# Fitting a nanobody to a helical surface of a DUF4248 protein

How do you cover a surface that is already comfortable in water? Our site, on a DUF4248 domain-containing protein from Flavobacterium, was largely helical and mixed charged side chains with threonines, an isoleucine and a tyrosine. A binder had to bury the nonpolar parts while offering new partners to any polar group that lost its water. All the structures and binding effects I describe came from computation, and none was measured in an experiment.

The target was: MNTQEMELQTLPYSVNKKKLTALYVASGMTERQIRDGINTIIADNRKLPSDKPVNVQNIWNCEFMEFVDTYGLPKGYKK

The starting nanobody was: QVQLQESGGGLVQPGGSLRLSCAASGTTISDYNHGWYRQAPGKERELVASIFIGGSKIYAESVEGRFTISRDNVKNTLYLQMNSLKPEDTAMYYCRDGYHSSWGQGTQVTVSS

Predicted complex (target, then binder):
């Protein structure tokens, strides 16, 4: 069996919450950590109330980039 | 060029408090997300706290309830108030400008009896 060497993949321009979770669970973050992080970023960016759930599934590119800047690139990816 | 200078580290007993400061130049701290990260010997650098443009804050689970990130936009300075310090908090602490990927020099925090 050959050694698994993986080329770095280019970071997608945008992701939804399902894709974000898949990227960062593979990097060792828990689903709760990912969800709390992206929801805080979305609420901050869109000025949503702090006392209500963040239910949107779409992530704007700037929100995704802010998540990447905060937590680092997901493993196996490059910009 | 962005320059970030941390200060306020030192030696403190368990249960003590410290306030870290990060003076910024070449950037406006209210324009981009900024955060505190730490690295203990033999460990990877980890997020401690981040503050976003709109003022929302994220904390690592291990420090939540004990640490508070804040900023003073007039002084262009980022702060980390650290209370109830534990030996596991011993690390070099760095501030970071997320957009420019700029790091300060670091300030050492040592929690020991």
């Amino acid at each position: 069996m050959n050694t698994q060497e993986m080329e770095l993949q280019t970071l997608p321009y945008s992701v939804n919450k399902k894709k974000l979770t898949a990227l960062y669970v593979a990097s060792g973050m828990t689903e709760r950590q990912i969800r709390d992080g992206i929801n805080t970023i979305i609420a901050d960016n869109r000025k949503l109330p702090s006392d209500k759930p963040v239910n949107v599934q779409n992530i704007w590119n700037c929100e995704f980039m802010e998540f990447v800047d905060t937590y680092g690139l997901p493993k196996g990816y490059k910009k | 060029q962005v320059q970030l200078q941390e200060s306020g580290g030192g030696l403190v007993q368990p249960g003590g408090s410290l306030r870290l400061s990060c003076a910024a130049s070449g950037t406006t701290i209210s324009d981009y997300n900024h955060g505190w990260y730490r690295q203990a010997p033999g460990k990877e650098r980890e997020l401690v706290a981040s503050i976003f443009i709109g003022g929302s804050k994220i904390y690592a689970e291990s420090v939540e309830g004990r640490f508070t990130i804040s900023r003073d936009n007039v002084k262009n300075t980022l702060y980390l108030q650290m209370n109830s310090l534990k030996p596991e908090d011993t690390a070099m602490y760095y501030c970071r400008d997320g957009y420019h990927s700029s790091w300060g020099q670091g300030t050492q925090v040592t929690v020991s009896s």

Numbering is sequential along each chain, with no antibody scheme applied.

At the start, the binder's CDR2 loop supplied most of the interface. Its Phe52 lay against target Thr40, Ile41, Asp44 and Glu66, its Gly54, Gly55 and Ser56 hydrogen-bonded to target Asp44, and its Ile58 rested on target Gly37 and Thr40. Binder Asn33, Tyr37, Leu47 and Arg96 met another helical stretch of the target, from Glu66 to Tyr71.

A script chose the swaps and applied them to the best sequence so far, which I call the working design.

## F52N

Swapping binder Phe52 in CDR2 for asparagine gave a far poorer predicted binder than the starting design. The ring had reached across both helical stretches, touching target Thr40, Ile41 and Asp44 on one and Glu66 on the other. With asparagine, the model could not place the nanobody with confidence. A small polar amide probably could not replace that broad nonpolar surface.

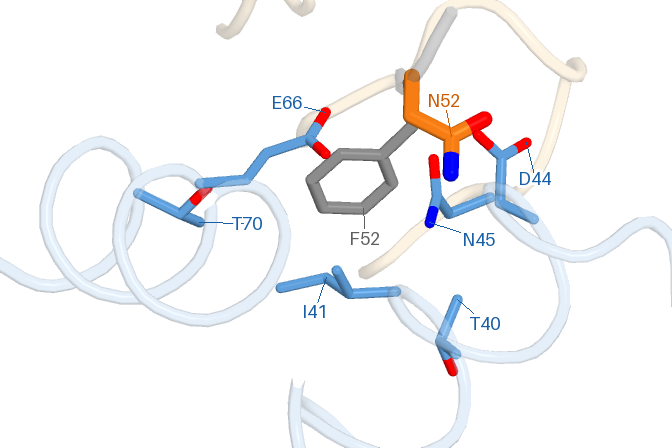
F52N is laid onto the earlier pose, with the old side chain gray, the new one orange and target residues, including Thr40, Ile41, Asp44 and Glu66, blue. Only one of the repeated predictions is pictured each time, with dashes for its possible hydrogen bonds; some don't hold up in repeat predictions, and the text doesn't count them.

## N33M

With methionine replacing binder Asn33 in CDR1, predicted affinity decreased sharply. Asparagine had rested against target Glu66, and the variant had no reliable pose. A longer, nonpolar chain may have been a poor neighbour for that carboxylate.

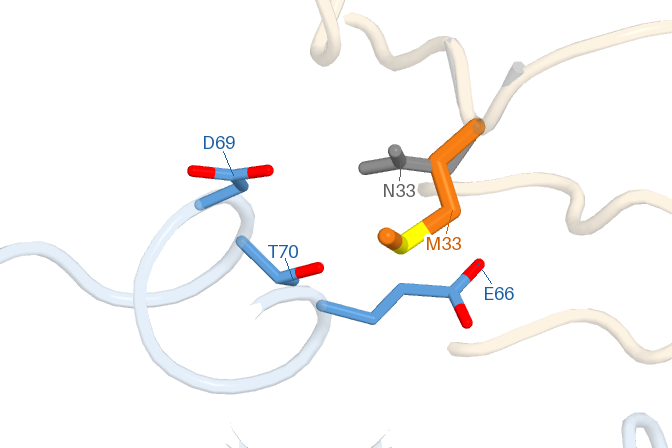
N33M is overlaid on the earlier pose beside target Glu66, Asp69 and Thr70.

## S50Q and G98N

This design paired S50Q in CDR2 with G98N in CDR3, and it was far inferior by the score. Binder Ser50 had only grazed target Thr70, as Gly98 had target Asp69. Both swaps added bulk, but the new complex was too uncertain to reveal any crowding, and I could not assign the loss to either one.

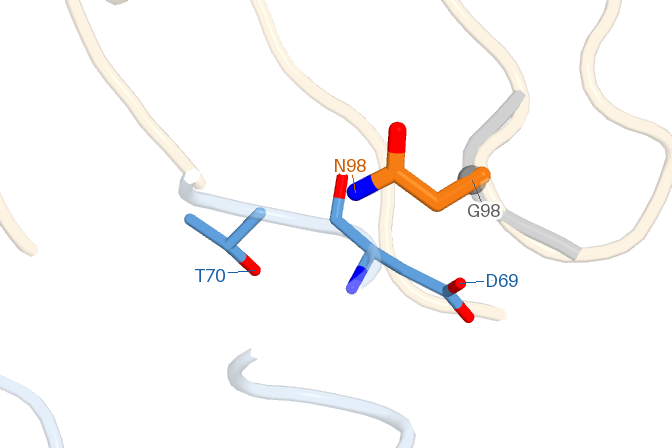
G98N is shown on the earlier pose with target Asp69 and Thr70.

## S50R and I53Y

Two CDR2 swaps, S50R and I53Y, made the nanobody much less likely to bind, by the model. Binder Ser50 had lightly touched target Thr70, and binder Ile53 had brushed target Asp44 and Glu66. No dependable arrangement emerged for their replacements. Both designs that enlarged Ser50 had fared badly, which suggested limited room there, although each carried a second swap.

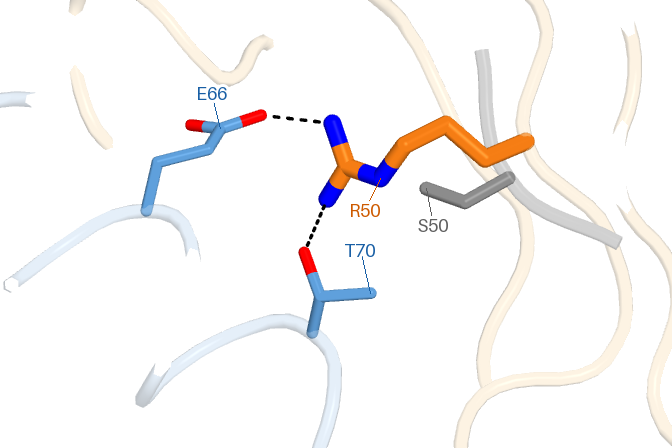
S50R appears with target Glu66 and Thr70.

## I58W and R96K

Combining I58W in CDR2 with R96K in CDR3 produced a much poorer predicted binder. Binder Ile58 had sat against target Gly37 and Thr40, while binder Arg96 had hydrogen-bonded to the backbone of target Asp69. The variant's placement was uncertain. Tryptophan may have been too large to lie against the helix, or lysine, despite keeping the charge, may have lacked arginine's reach.

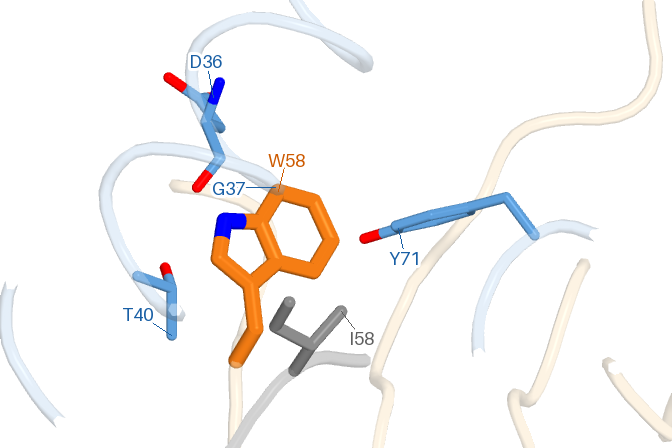
I58W is drawn with target Asp36, Gly37, Thr40 and Tyr71.

## N33D

Aspartate in place of binder Asn33 left the design far inferior by the score. The original amide had lain against target Glu66, and the new contacts could not be established. Because aspartate has nearly the shape of asparagine, I suspected charge: the swap put a carboxylate near target Glu66 and Asp69, and it also removed a hydrogen-bond donor.

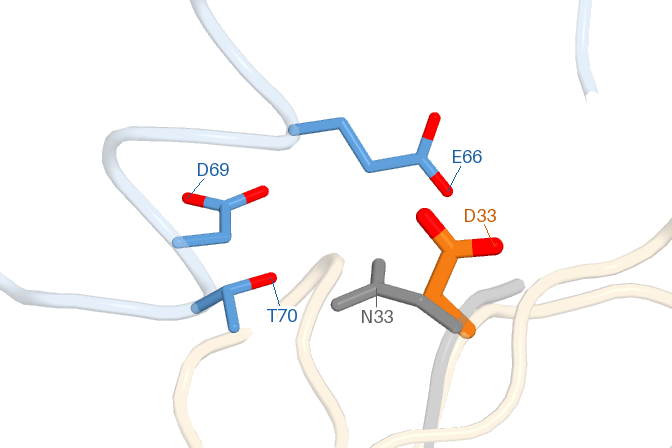
N33D is superimposed on the earlier pose near target Glu66, Asp69 and Thr70.

## G54N

When binder Gly54 in CDR2 became asparagine, predicted affinity decreased greatly. Glycine had hydrogen-bonded to target Asp44 through its backbone, and the model found no convincing pose for the variant. Asparagine could in principle have made the same backbone bond, so the contacts did not explain this loss.

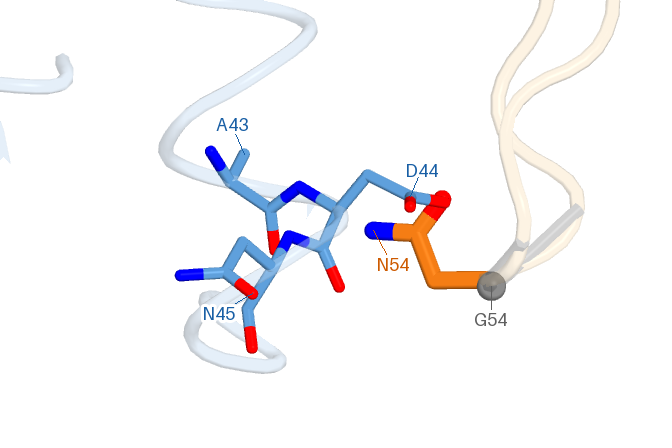
G54N is laid onto the earlier pose next to target Ala43, Asp44 and Asn45.

## I53D and K57H

The CDR2 pair I53D and K57H was much less likely to bind than the working design, by the model. Binder Ile53 had made only glancing contact with target Asp44 and Glu66, as had binder Lys57 with target Thr40. Neither replacement could be located reliably. Adding an acid and removing a lysine both made the loop more negative, which plausibly suited those target carboxylates poorly.

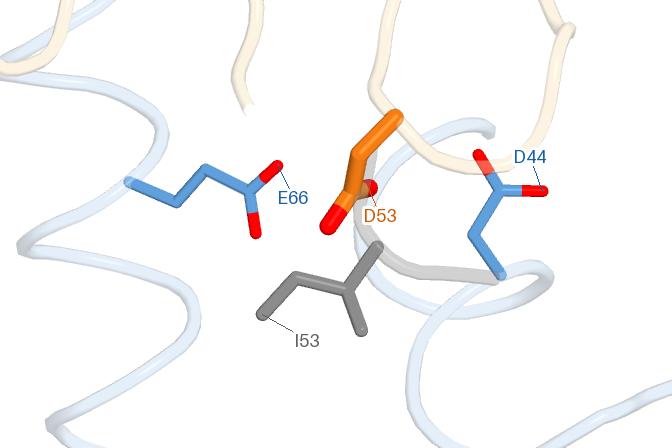
I53D is shown with target Asp44 and Glu66.

## S56R

Arginine at binder position 56, in CDR2, made a far poorer predicted binder. Serine had nestled against target Asp44 and hydrogen-bonded to it through both backbone and hydroxyl. You might expect arginine to pair well with an aspartate, yet no trustworthy complex appeared. Its long chain probably could not reproduce serine's close fit.

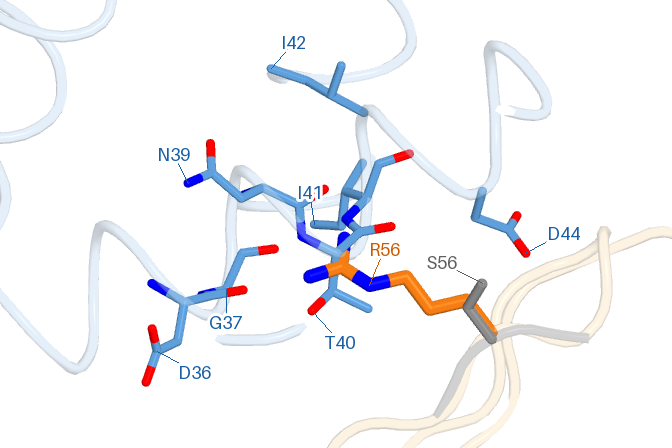
S56R is overlaid on the earlier pose among target residues including Gly37, Thr40, Ile41 and Asp44.

## I58H

Predicted affinity decreased steeply when histidine replaced binder Ile58 in CDR2. Isoleucine had covered target Gly37 and Thr40, whereas the histidine design had no well-defined pose. Together with the tryptophan design, this suggested that the patch suited a branched aliphatic chain better than a flat ring.

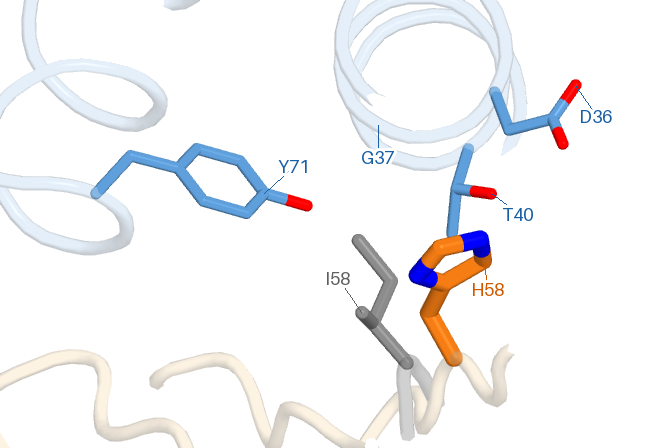
I58H appears alongside target Asp36, Gly37, Thr40 and Tyr71.

## S56T

Changing binder Ser56 to threonine gave a design that was far inferior by the score. Threonine retained a hydroxyl like the one serine had offered target Asp44, but the model could no longer settle on a binding geometry. I inferred that even one extra methyl group could crowd the contact or turn the hydroxyl away.

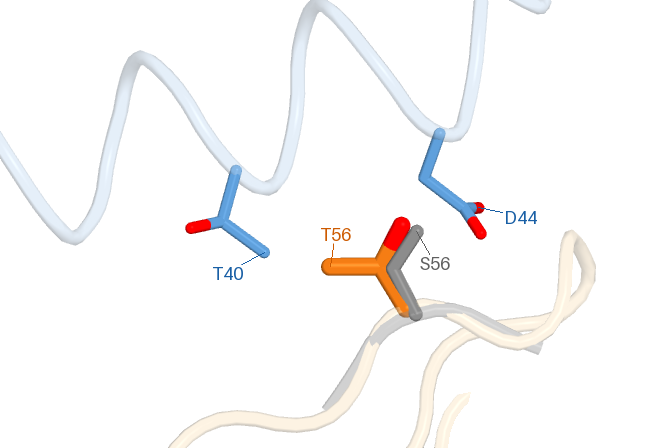
S56T is placed on the earlier pose with target Thr40 and Asp44.

## G54Q and S56T

With G54Q and S56T together in CDR2, the nanobody was far less likely to bind, by the model. Both original residues had hydrogen-bonded to target Asp44, and the new pose was too doubtful to interpret. S56T alone had been enough for a large loss, so all I learned about glutamine was that it did not rescue the design.

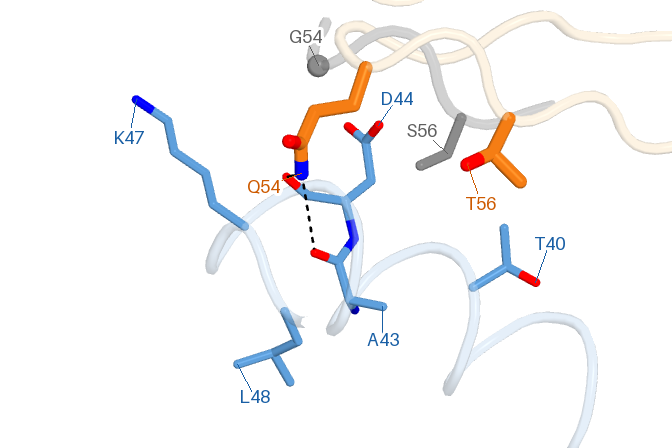
S56T and G54Q are drawn with target Thr40, Ala43, Asp44, Lys47 and Leu48.

## S56D

An aspartate swap at binder Ser56 brought a large decrease in predicted affinity. It replaced a hydroxyl bonded to target Asp44 with a like charge, and no credible pose resulted. Repulsion may have contributed, but positive, neutral and negative replacements had all lost heavily. The simplest reading was that this position needed serine's particular size and geometry. The starting sequence was still the working design.

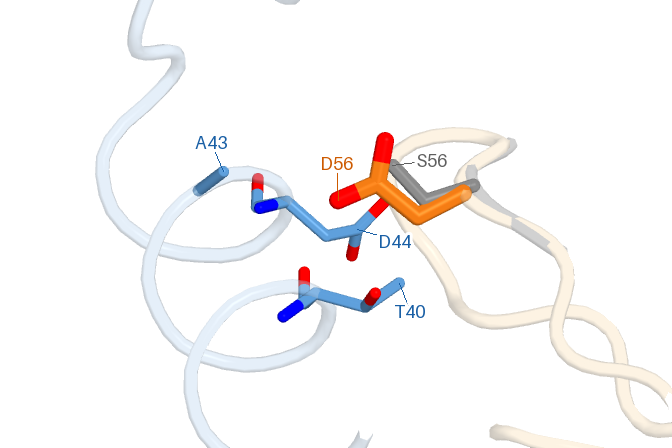
S56D is superimposed on the earlier pose beside target Thr40, Ala43 and Asp44.

## I53R

Swapping binder Ile53 in CDR2 for arginine gave a better predicted binder. Isoleucine had skimmed target Asp44 and Glu66, and arginine touched target Asp44 and Asn45 just as lightly, so direct contacts did not explain the gain. Longer-range attraction to the target's acids was one possibility, and replacing an exposed nonpolar group was another. The earlier tyrosine and aspartate designs could not settle this, since both had carried other swaps. I53R was carried forward into the working design.

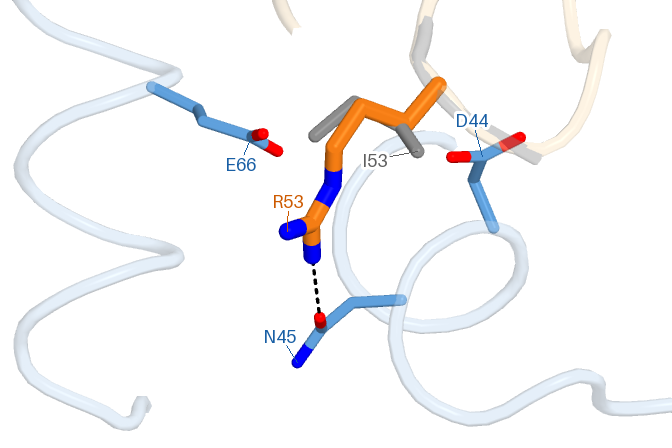
I53R is shown with target Asp44, Asn45 and Glu66.

## G54R and G98N

Adding G54R in CDR2 and G98N in CDR3 made a design superior by the score to the one with I53R alone. Binder Arg54 kept glycine's backbone hydrogen bond to target Asp44, added a bond to that residue's backbone, and lay against target Asp44 and Lys47. The nearby positive charge of Lys47 was apparently tolerated. Binder Asn98 rested against target Asp69, which glycine had scarcely reached.

Either set of added contacts could have helped, and neither swap was tested alone. G98N had appeared in a losing design with S50Q, while asparagine and glutamine at position 54 had appeared in losing designs that lacked Arg53. Glycine was evidently not essential at either position, and the result probably depended on both the replacement and its neighbours.

Both swaps joined the working design. In that complex, binder Asn33 hydrogen-bonded to target Thr70, the backbone of binder Arg53 bonded to target Asp44, and binder Ile58 lay on target Thr40 and Tyr71.

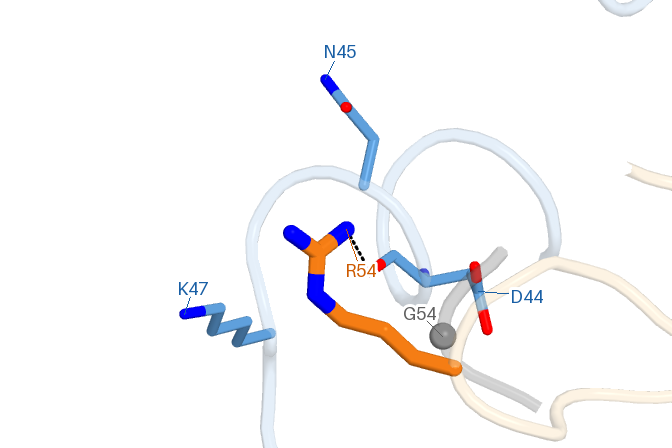
G54R appears with target Asp44, Asn45 and Lys47.

## N98K and Y99S

The CDR3 swaps N98K and Y99S greatly decreased predicted affinity relative to the working design. Binder Lys98 kept asparagine's contact with target Asp69, formed a salt bridge with target Glu66, and both touched and hydrogen-bonded to target Thr70. Binder Tyr99 had brushed target Asp69, whereas serine made no lasting contact.

Elsewhere, binder Ile58 gained target Gly37 but lost Tyr71, and binder Arg96 gained a salt bridge with target Asp69. The hydrogen bonds from binder Asn33 to target Thr70 and from the binder's Arg53 backbone to target Asp44 disappeared. New salt bridges thus did not guarantee a gain. Lysine may have displaced Asn33 from its partner, though removing the tyrosine could also have mattered.

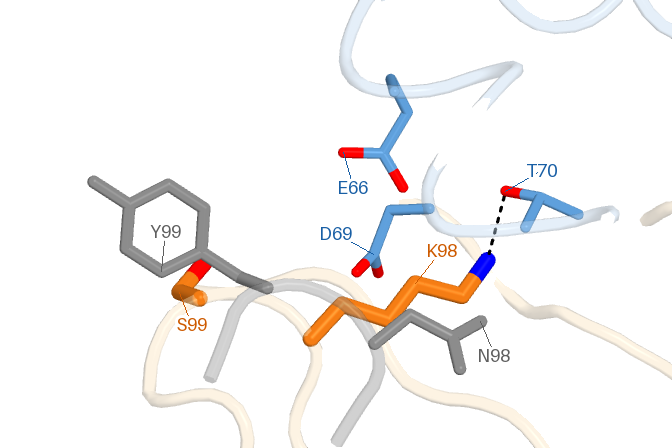
N98K and Y99S are drawn with target Glu66, Asp69 and Thr70.

## R96I and N98K

Pairing R96I with N98K in CDR3 yielded a far poorer predicted binder than the working design. Binder Arg96 had hydrogen-bonded to the backbone of target Asp69, and isoleucine found no steady partner. Binder Lys98 gave up asparagine's contact with Asp69 for a salt bridge to target Glu66 and a hydrogen bond to target Thr70.

Binder Tyr37 gained a bond to the backbone of target Asp69, and binder Ile58 reached target Gly37. However, binder Phe52 lost target Thr40, and binder Asn33 again lost its bond to target Thr70. That repetition supported the idea that Lys98 competed with Asn33, although neither design isolated the lysine. These swaps were not kept.

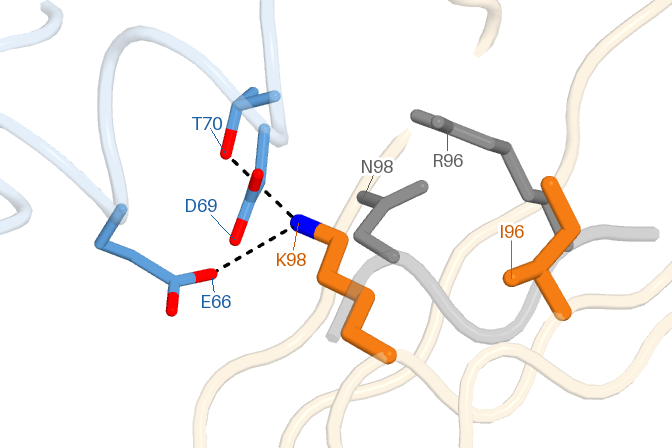
N98K and R96I are shown with target Glu66, Asp69 and Thr70.

## The resulting design: I53R, G54R and G98N

The best design overall carried I53R, G54R and G98N. It was a far better predicted binder than the start, and its interface was modelled with confidence.

Its sequence was: QVQLQESGGGLVQPGGSLRLSCAASGTTISDYNHGWYRQAPGKERELVASIFRRGSKIYAESVEGRFTISRDNVKNTLYLQMNSLKPEDTAMYYCRDNYHSSWGQGTQVTVSS

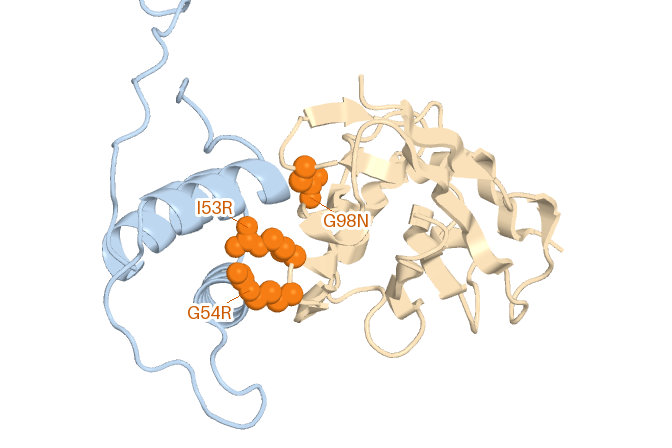
The whole final complex shows the target in pale blue and the binder in pale orange, with side chains that differ from the start as orange spheres.

So what did this target want from a binder? The predictions favored a CDR2 loop gathered around target Asp44, with backbone hydrogen bonds from binder positions 53 through 56 and a small serine hydroxyl at 56. On either side, they favored nonpolar packing from an aromatic Phe52 and a branched Ile58. Arginine was preferred at binder position 53, and also at 54 when accompanied by Asn98.

Along target Glu66 to Tyr71, the favored binder offered neutral amides at 33 and 98, with Arg96 bonding to the backbone of target Asp69. Its framework also took part, though these positions were never varied: Tyr37 bonded to the backbone of target Thr70, Leu47 covered target Thr70 and Tyr71, and Glu61 formed a salt bridge with target Arg32.

The predictions argued against replacing binder Ser56, putting a small polar group at 52 or a ring at 58, using methionine at 33, or adding acids near the target's carboxylates. With less certainty, because the swaps came in pairs, they also disfavored enlarging Ser50, replacing Arg96 and placing lysine at 98. Positive charge appeared to help only where it left the existing hydrogen bonds intact.